# Changes to a nanobody against a Methanolobus cupin domain protein

The target was a cupin domain-containing protein from Methanolobus.

Target sequence: MKALKNDLPKTMESKELITREAEWGDMHVGYETYKQDSEWEPLHKGLPDDLCQCPHWGYLLKGRMKVKYKDHEETVNAGEAYYMEPGHVPFMEAGTELVEFSPMKEYKETMEVINRNFDLIQAKK

Starting nanobody (the binder), numbered sequentially along the chain: QVQLVESGGGLVQAGGSLRLSCGASGTDVRFNNMGWYRQASGKQRELVASITLFGRTNYADSVKGRFTISRDNAKNTVYLQMNSLKPEDTAVYYCKALVVRGGAGFIYWGQGTQVTVSS

Predicted structure:
Amino acid sequence: MKALKNDLPKTMESKELITREAEWGDMHVGYETYKQDSEWEPLHKGLPDDLCQCPHWGYLLKGRMKVKYKDHEETVNAGEAYYMEPGHVPFMEAGTELVEFSPMKEYKETMEVINRNFDLIQAKK
Amino acid sequence: QVQLVESGGGLVQAGGSLRLSCGASGTDVRFNNMGWYRQASGKQRELVASITLFGRTNYADSVKGRFTISRDNAKNTVYLQMNSLKPEDTAVYYCKALVVRGGAGFIYWGQGTQVTVSS
Repeated sequence: MKALKNDLPKTMESKELITREAEWGDMHVGYETYKQDSEWEPLHKGLPDDLCQCPHWGYLLKGRMKVKYKDHEETVNAGEAYYMEPGHVPFMEAGTELVEFSPMKEYKETMEVINRNFDLIQAKK
Repeated sequence: QVQLVESGGGLVQAGGSLRLSCGASGTDVRFNNMGWYRQASGKQRELVASITLFGRTNYADSVKGRFTISRDNAKNTVYLQMNSLKPEDTAVYYCKALVVRGGAGFIYWGQGTQVTVSS
């Protein structure tokens, strides 16, 4: 099973980003294009250590991603494959393009908390 | 562009049933929190039922045991099965999608579908 970027269905398209997603086996497949810097950190409250525990495997096609861990940070540049270990918060710079594979169960568990935190932040505005 | 289109509303006698459908495009219901809300004339829009991407459901107390939210990923569609309908269920029913990606979040609403329950 394979796809070109444009064969994957869009799941979000905005001025901020484009996402394309599929479920392949037990894996979430995400193709992400960032037009603006990402701001994931506020949405991680309530995860273990306020960090994402879902592991990710991916390849950075363009741009730069910073990954914050409990004790250190890592920078991933265009042309690098990566393993994002549990216990992270990512930051994607504007212009970043990547493909990422994540176990579906852990992905959904994380996103359930992320979605709940977004609702809480919206309620305070 | 994310779009939600509701259907299946109409006029039904008390005690009857309806199934509402919410067809999604520009997103995948599999990966989003989805919900049904309703707004009766002169009242505020209220939650009826929600389903998370993990499949956890939540219901307003007034509809528990009568309404069921479900999702068909193959059809990219969310349903609201409404049984044992009462006149107080009369409202416009709206589908909602919460789409959170890249640290940004967006809420999408459908146009609504009218449900009228006659005594």

Every structure and effect described here was predicted by computation, and binding was never measured.

## 1. Position 54

Changing F to L at position 54, in CDR2, strengthened the modelled interaction. Leucine lay against the same helical target residues as phenylalanine, K108, E109 and E112, while binder L53 lost contact with E112. A smaller aliphatic group may fit their side-chain stems better. This candidate became the reference, the design to which further changes were made and compared.

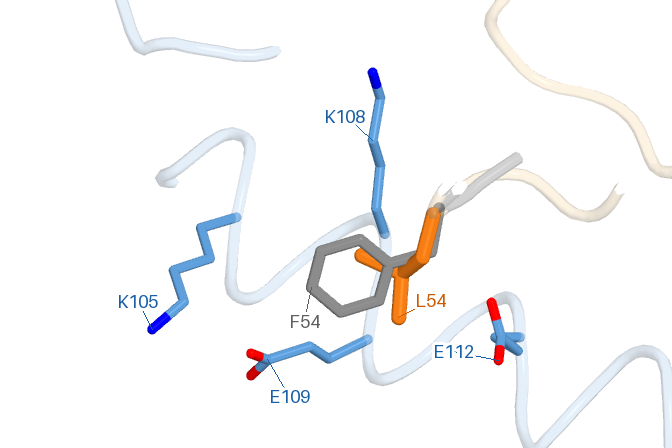
F to L at position 54 beside target K105, K108, E109 and E112, with the old side chain gray, the new one orange and the target blue. Each close-up shows one of several predicted models, with close polar atoms joined by dashes; the text counts only contacts that most of the models share.

## 2. Position 33

N to D at position 33, in CDR1, was computed to be favorable and was kept. Both residues hydrogen-bonded to target N115, but a carboxylate may be the better acceptor for that amide. Binder L53 also regained target E112.

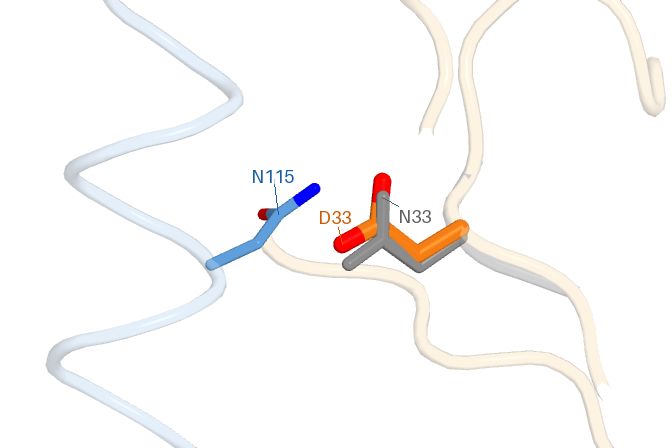
N to D at position 33, with target N115.

## 3. Position 98

With L to T at position 98, in CDR3, the modelled interaction was about the same. Threonine stayed against target N115 but exchanged packing on F118 for a hydrogen bond to D119, with which binder K96 also formed a salt bridge. Polar gains may have offset hydrophobic losses. The reference stood.

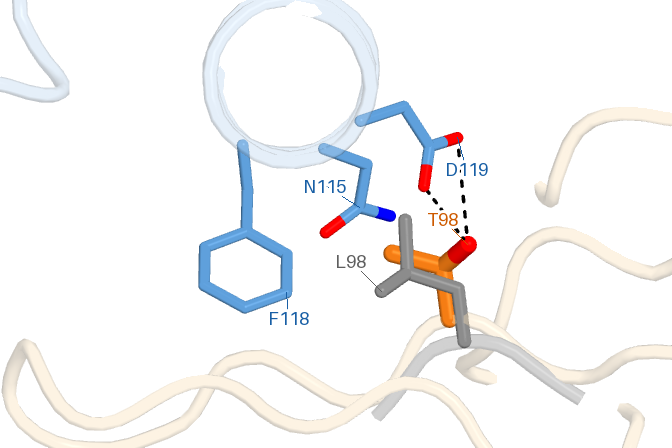
L to T at position 98, with target N115, F118 and D119.

## 4. Positions 54 and 105

Combining L to Y at position 54 with G to Q at position 105, in CDR3, was computed to be highly unfavorable. Binder L54 had rested on the target helix and G105 had grazed target F118. The candidate could not be placed reliably, leaving the cause unresolved, and it was dropped.

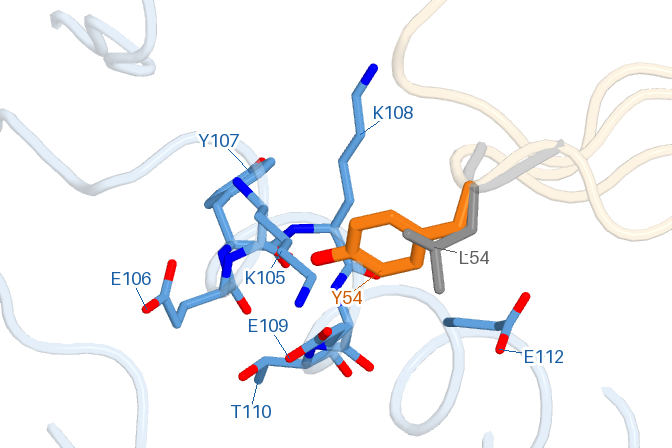
L to Y at position 54, overlaid on the earlier pose near target K108, E109 and E112.

## 5. Positions 98 and 104

The modelled interaction grew stronger when L to T at position 98 was paired with A to I at position 104, also in CDR3. Threonine here lay against target F118. Alanine had made no consistent contact, whereas isoleucine reached target loop residues E16 and E39. Since T98 alone had been neutral, the added packing of I104 probably supplied the gain. Both changes entered the reference.

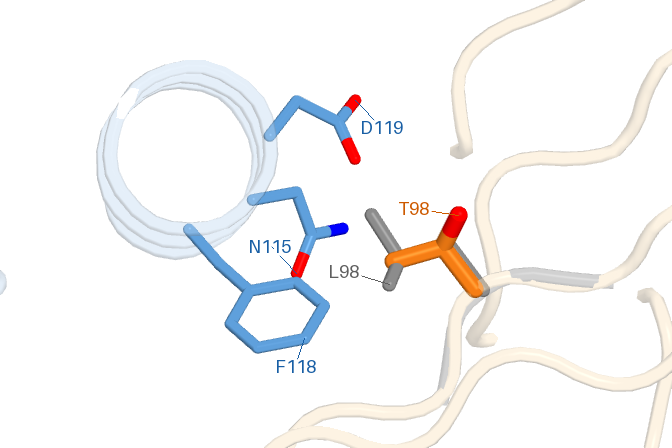
L to T at position 98, with target N115, F118 and D119.

## 6. Positions 103 and 106

Two CDR3 changes, G to I at position 103 and F to T at position 106, greatly weakened the modelled interaction. Glycine had skimmed target E39, W40 and L43, and phenylalanine had covered M12, S14 and E16. No dependable pose emerged, so crowding and lost aromatic packing both remained possible causes.

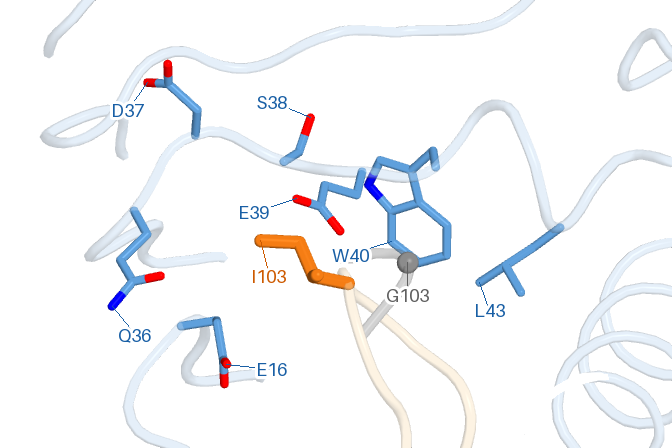
G to I at position 103, near target E39, W40 and L43.

## 7. Positions 102 and 104

G to H at position 102, in CDR3, together with I to D at position 104, was computed to be unfavorable. Histidine hydrogen-bonded to target E32, Y34 and W40, replacing glycine's backbone bond to E39. Aspartate bonded to target S14 but brought negative charge close to E16, where isoleucine had packed. Binder F106 and Y108 also left target M12. Repulsion and lost packing may have outweighed the new bonds, though neither change was tested alone.

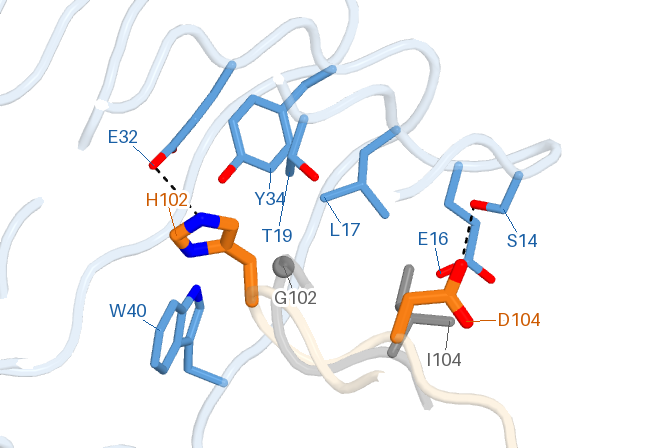
G to H at position 102 and I to D at position 104, with target S14, E16, E32, Y34 and W40.

## 8. Position 54

L to E at position 54 made the modelled interaction weaker. Glutamate hydrogen-bonded to the backbone of target E109, but its charge sat near the acidic side chains of E109 and E112, which probably repelled it. Binder T52 also lost its hydrogen bond to E112.

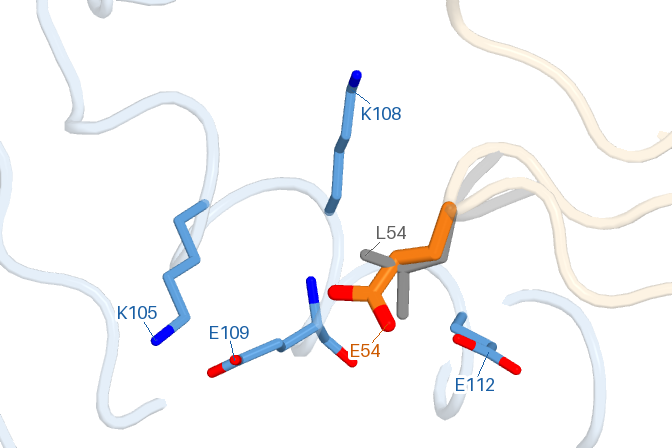
L to E at position 54, with target K108, E109 and E112.

## 9. Positions 99 and 101

A much weaker modelled interaction followed V to S at position 99 and R to V at position 101, both in CDR3. Serine only brushed target M12, on which V99 had packed. Arginine had lain across target M12, T19 and E21, with a salt bridge to E21, whereas V101 touched only T19. Either shortened side chain could have contributed.

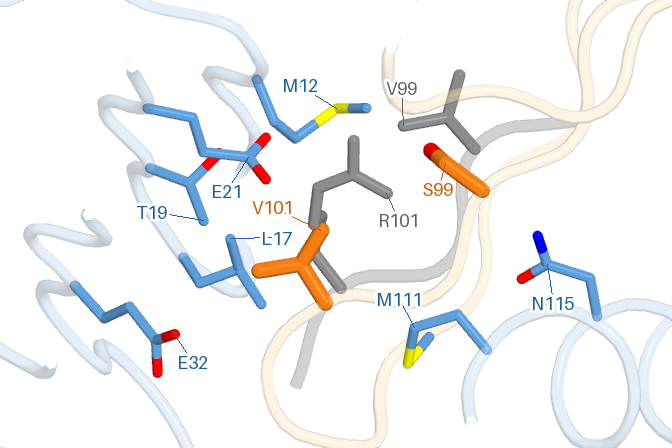
V to S at position 99 and R to V at position 101, with target M12, T19 and E21.

## 10. Position 101

R to W at position 101 was computed to be unfavorable. Tryptophan touched a wider target surface, including W40, Y107 and M111, and hydrogen-bonded to E32 and Y34, but could not form the salt bridge to E21. Charge pairing seemed to matter more here than contact area.

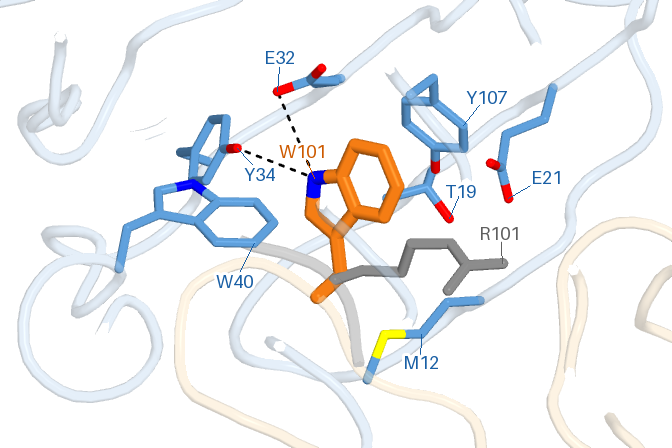
R to W at position 101, with target E21, E32, Y34, W40 and Y107.

## 11. Position 30

Changing R to Q at position 30, in CDR1, left the modelled interaction essentially unchanged. Arginine's salt bridge to target E23 gave way to glancing contact with E23 and K108, suggesting that this bridge contributed little. The reference kept arginine.

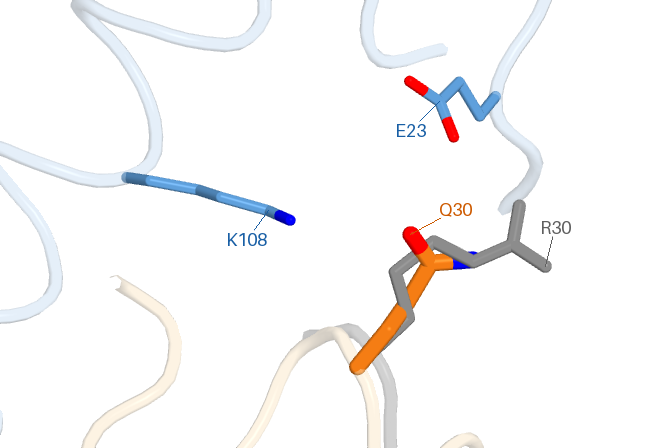
R to Q at position 30, with target E23 and K108.

## 12. Position 99

The modelled interaction weakened with V to L at position 99. Leucine reached target T11 as well as M12, but binder R101 lost its contact with M12. The longer side chain may have disturbed the seating of CDR3.

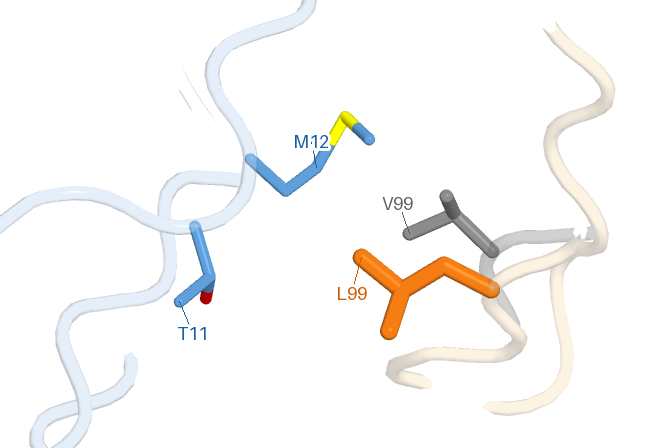
V to L at position 99, with target T11 and M12.

## 13. Position 26

G to L at position 26, in CDR1, was computed to be strongly unfavorable. Glycine had lightly touched target K10, T11 and M12, while leucine held no lasting contact. Binder T27 lost its packing and hydrogen bond with target T11, suggesting that the loop had been displaced.

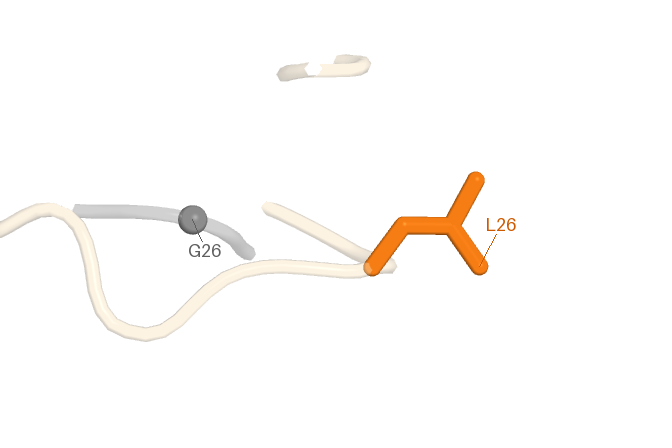
G to L at position 26, with the old binder overlaid on the new pose and no target residue near enough to draw.

## 14. Position 26

G to R at position 26 had no appreciable effect on the modelled interaction and was not adopted. Like glycine, arginine only skirted target K10, T11 and M12. Size alone therefore could not account for leucine's effect, and the contacts left the difference unexplained.

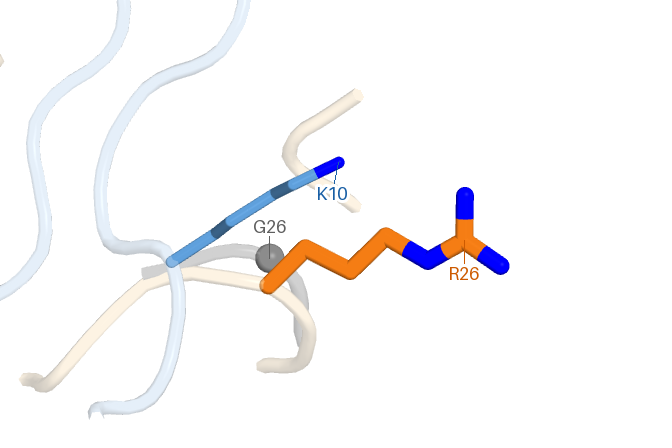
G to R at position 26, with target K10.

## 15. Position 103

With G to R at position 103, the modelled interaction became far weaker. Arginine lay against target I114 and N115, away from glycine's neighbours E39, W40 and L43. The pose shifted, and binder G102 and I104 both lost target E39. This result and the earlier candidate containing I103 were consistent with little room for a large side chain.

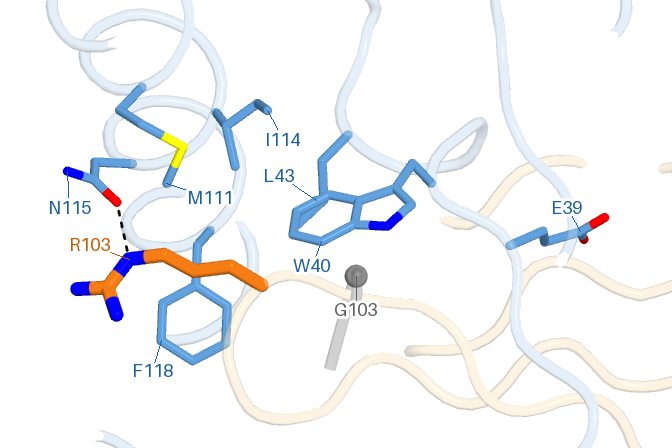
G to R at position 103, with target E39, W40, L43, I114 and N115.

## 16. Position 107

I to V at position 107, in CDR3, was computed to be neutral. Both residues packed against target F118, so the extra methyl group appeared dispensable. The reference was retained.

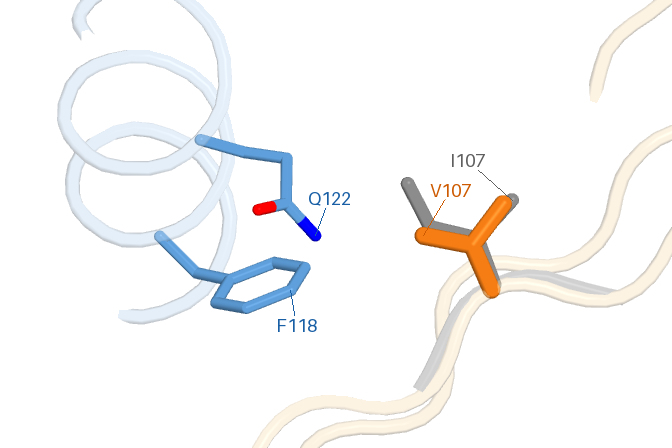
I to V at position 107, with target F118 and Q122.

## 17. Position 33

D to G at position 33 weakened the modelled interaction. Glycine could not supply the side-chain hydrogen bond to target N115, and binder G102 and I104 lost target E39. The bond to N115 may have helped to seat the whole nanobody.

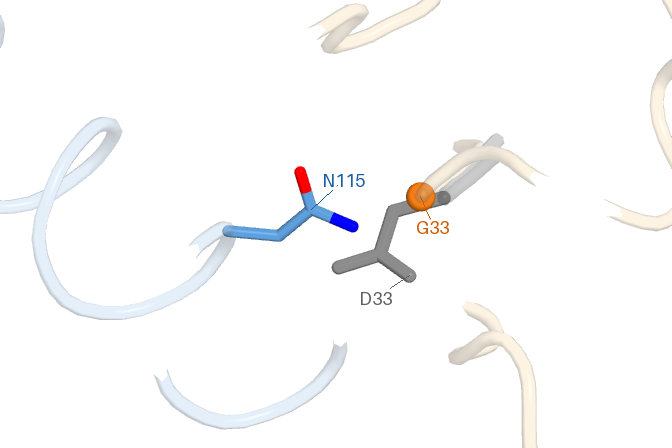
D to G at position 33, with target N115.

## The final design and the target's preferences

The best design was the fifth candidate, carrying N to D at position 33, F to L at position 54, L to T at position 98 and A to I at position 104. Its interface was confidently predicted, and its modelled interaction was far stronger than the starting nanobody's.

Final sequence: QVQLVESGGGLVQAGGSLRLSCGASGTDVRFNDMGWYRQASGKQRELVASITLLGRTNYADSVKGRFTISRDNAKNTVYLQMNSLKPEDTAVYYCKATVVRGGIGFIYWGQGTQVTVSS

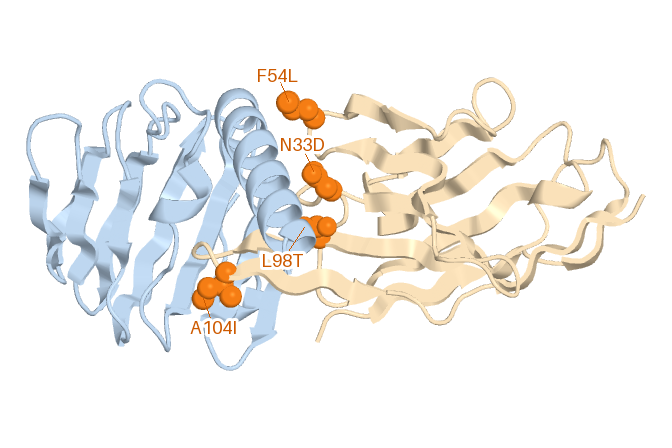
The final complex, with the target pale blue, the binder pale orange and the changed side chains as orange spheres.

Along the target helix, the predictions favored leucine at binder position 54 against K108, E109 and E112, and a hydrogen-bonding side chain, best aspartate, at position 33 facing N115. In CDR3 they favored compact valine at 99 on target M12, positively charged arginine at 101 beside E21, and hydrophobic isoleucine at 104 against E16 and E39. Binder positions 30, 98 and 107 tolerated the substitutions tried.

The predictions argued against acidic side chains near target E109 and E112, and possibly E16, as well as bulk at binder position 103 and leucine at 26. Additional hydrogen bonds or a wider contact area were not enough in themselves: the favored designs preserved the salt bridge to target E21 and the packing around M12.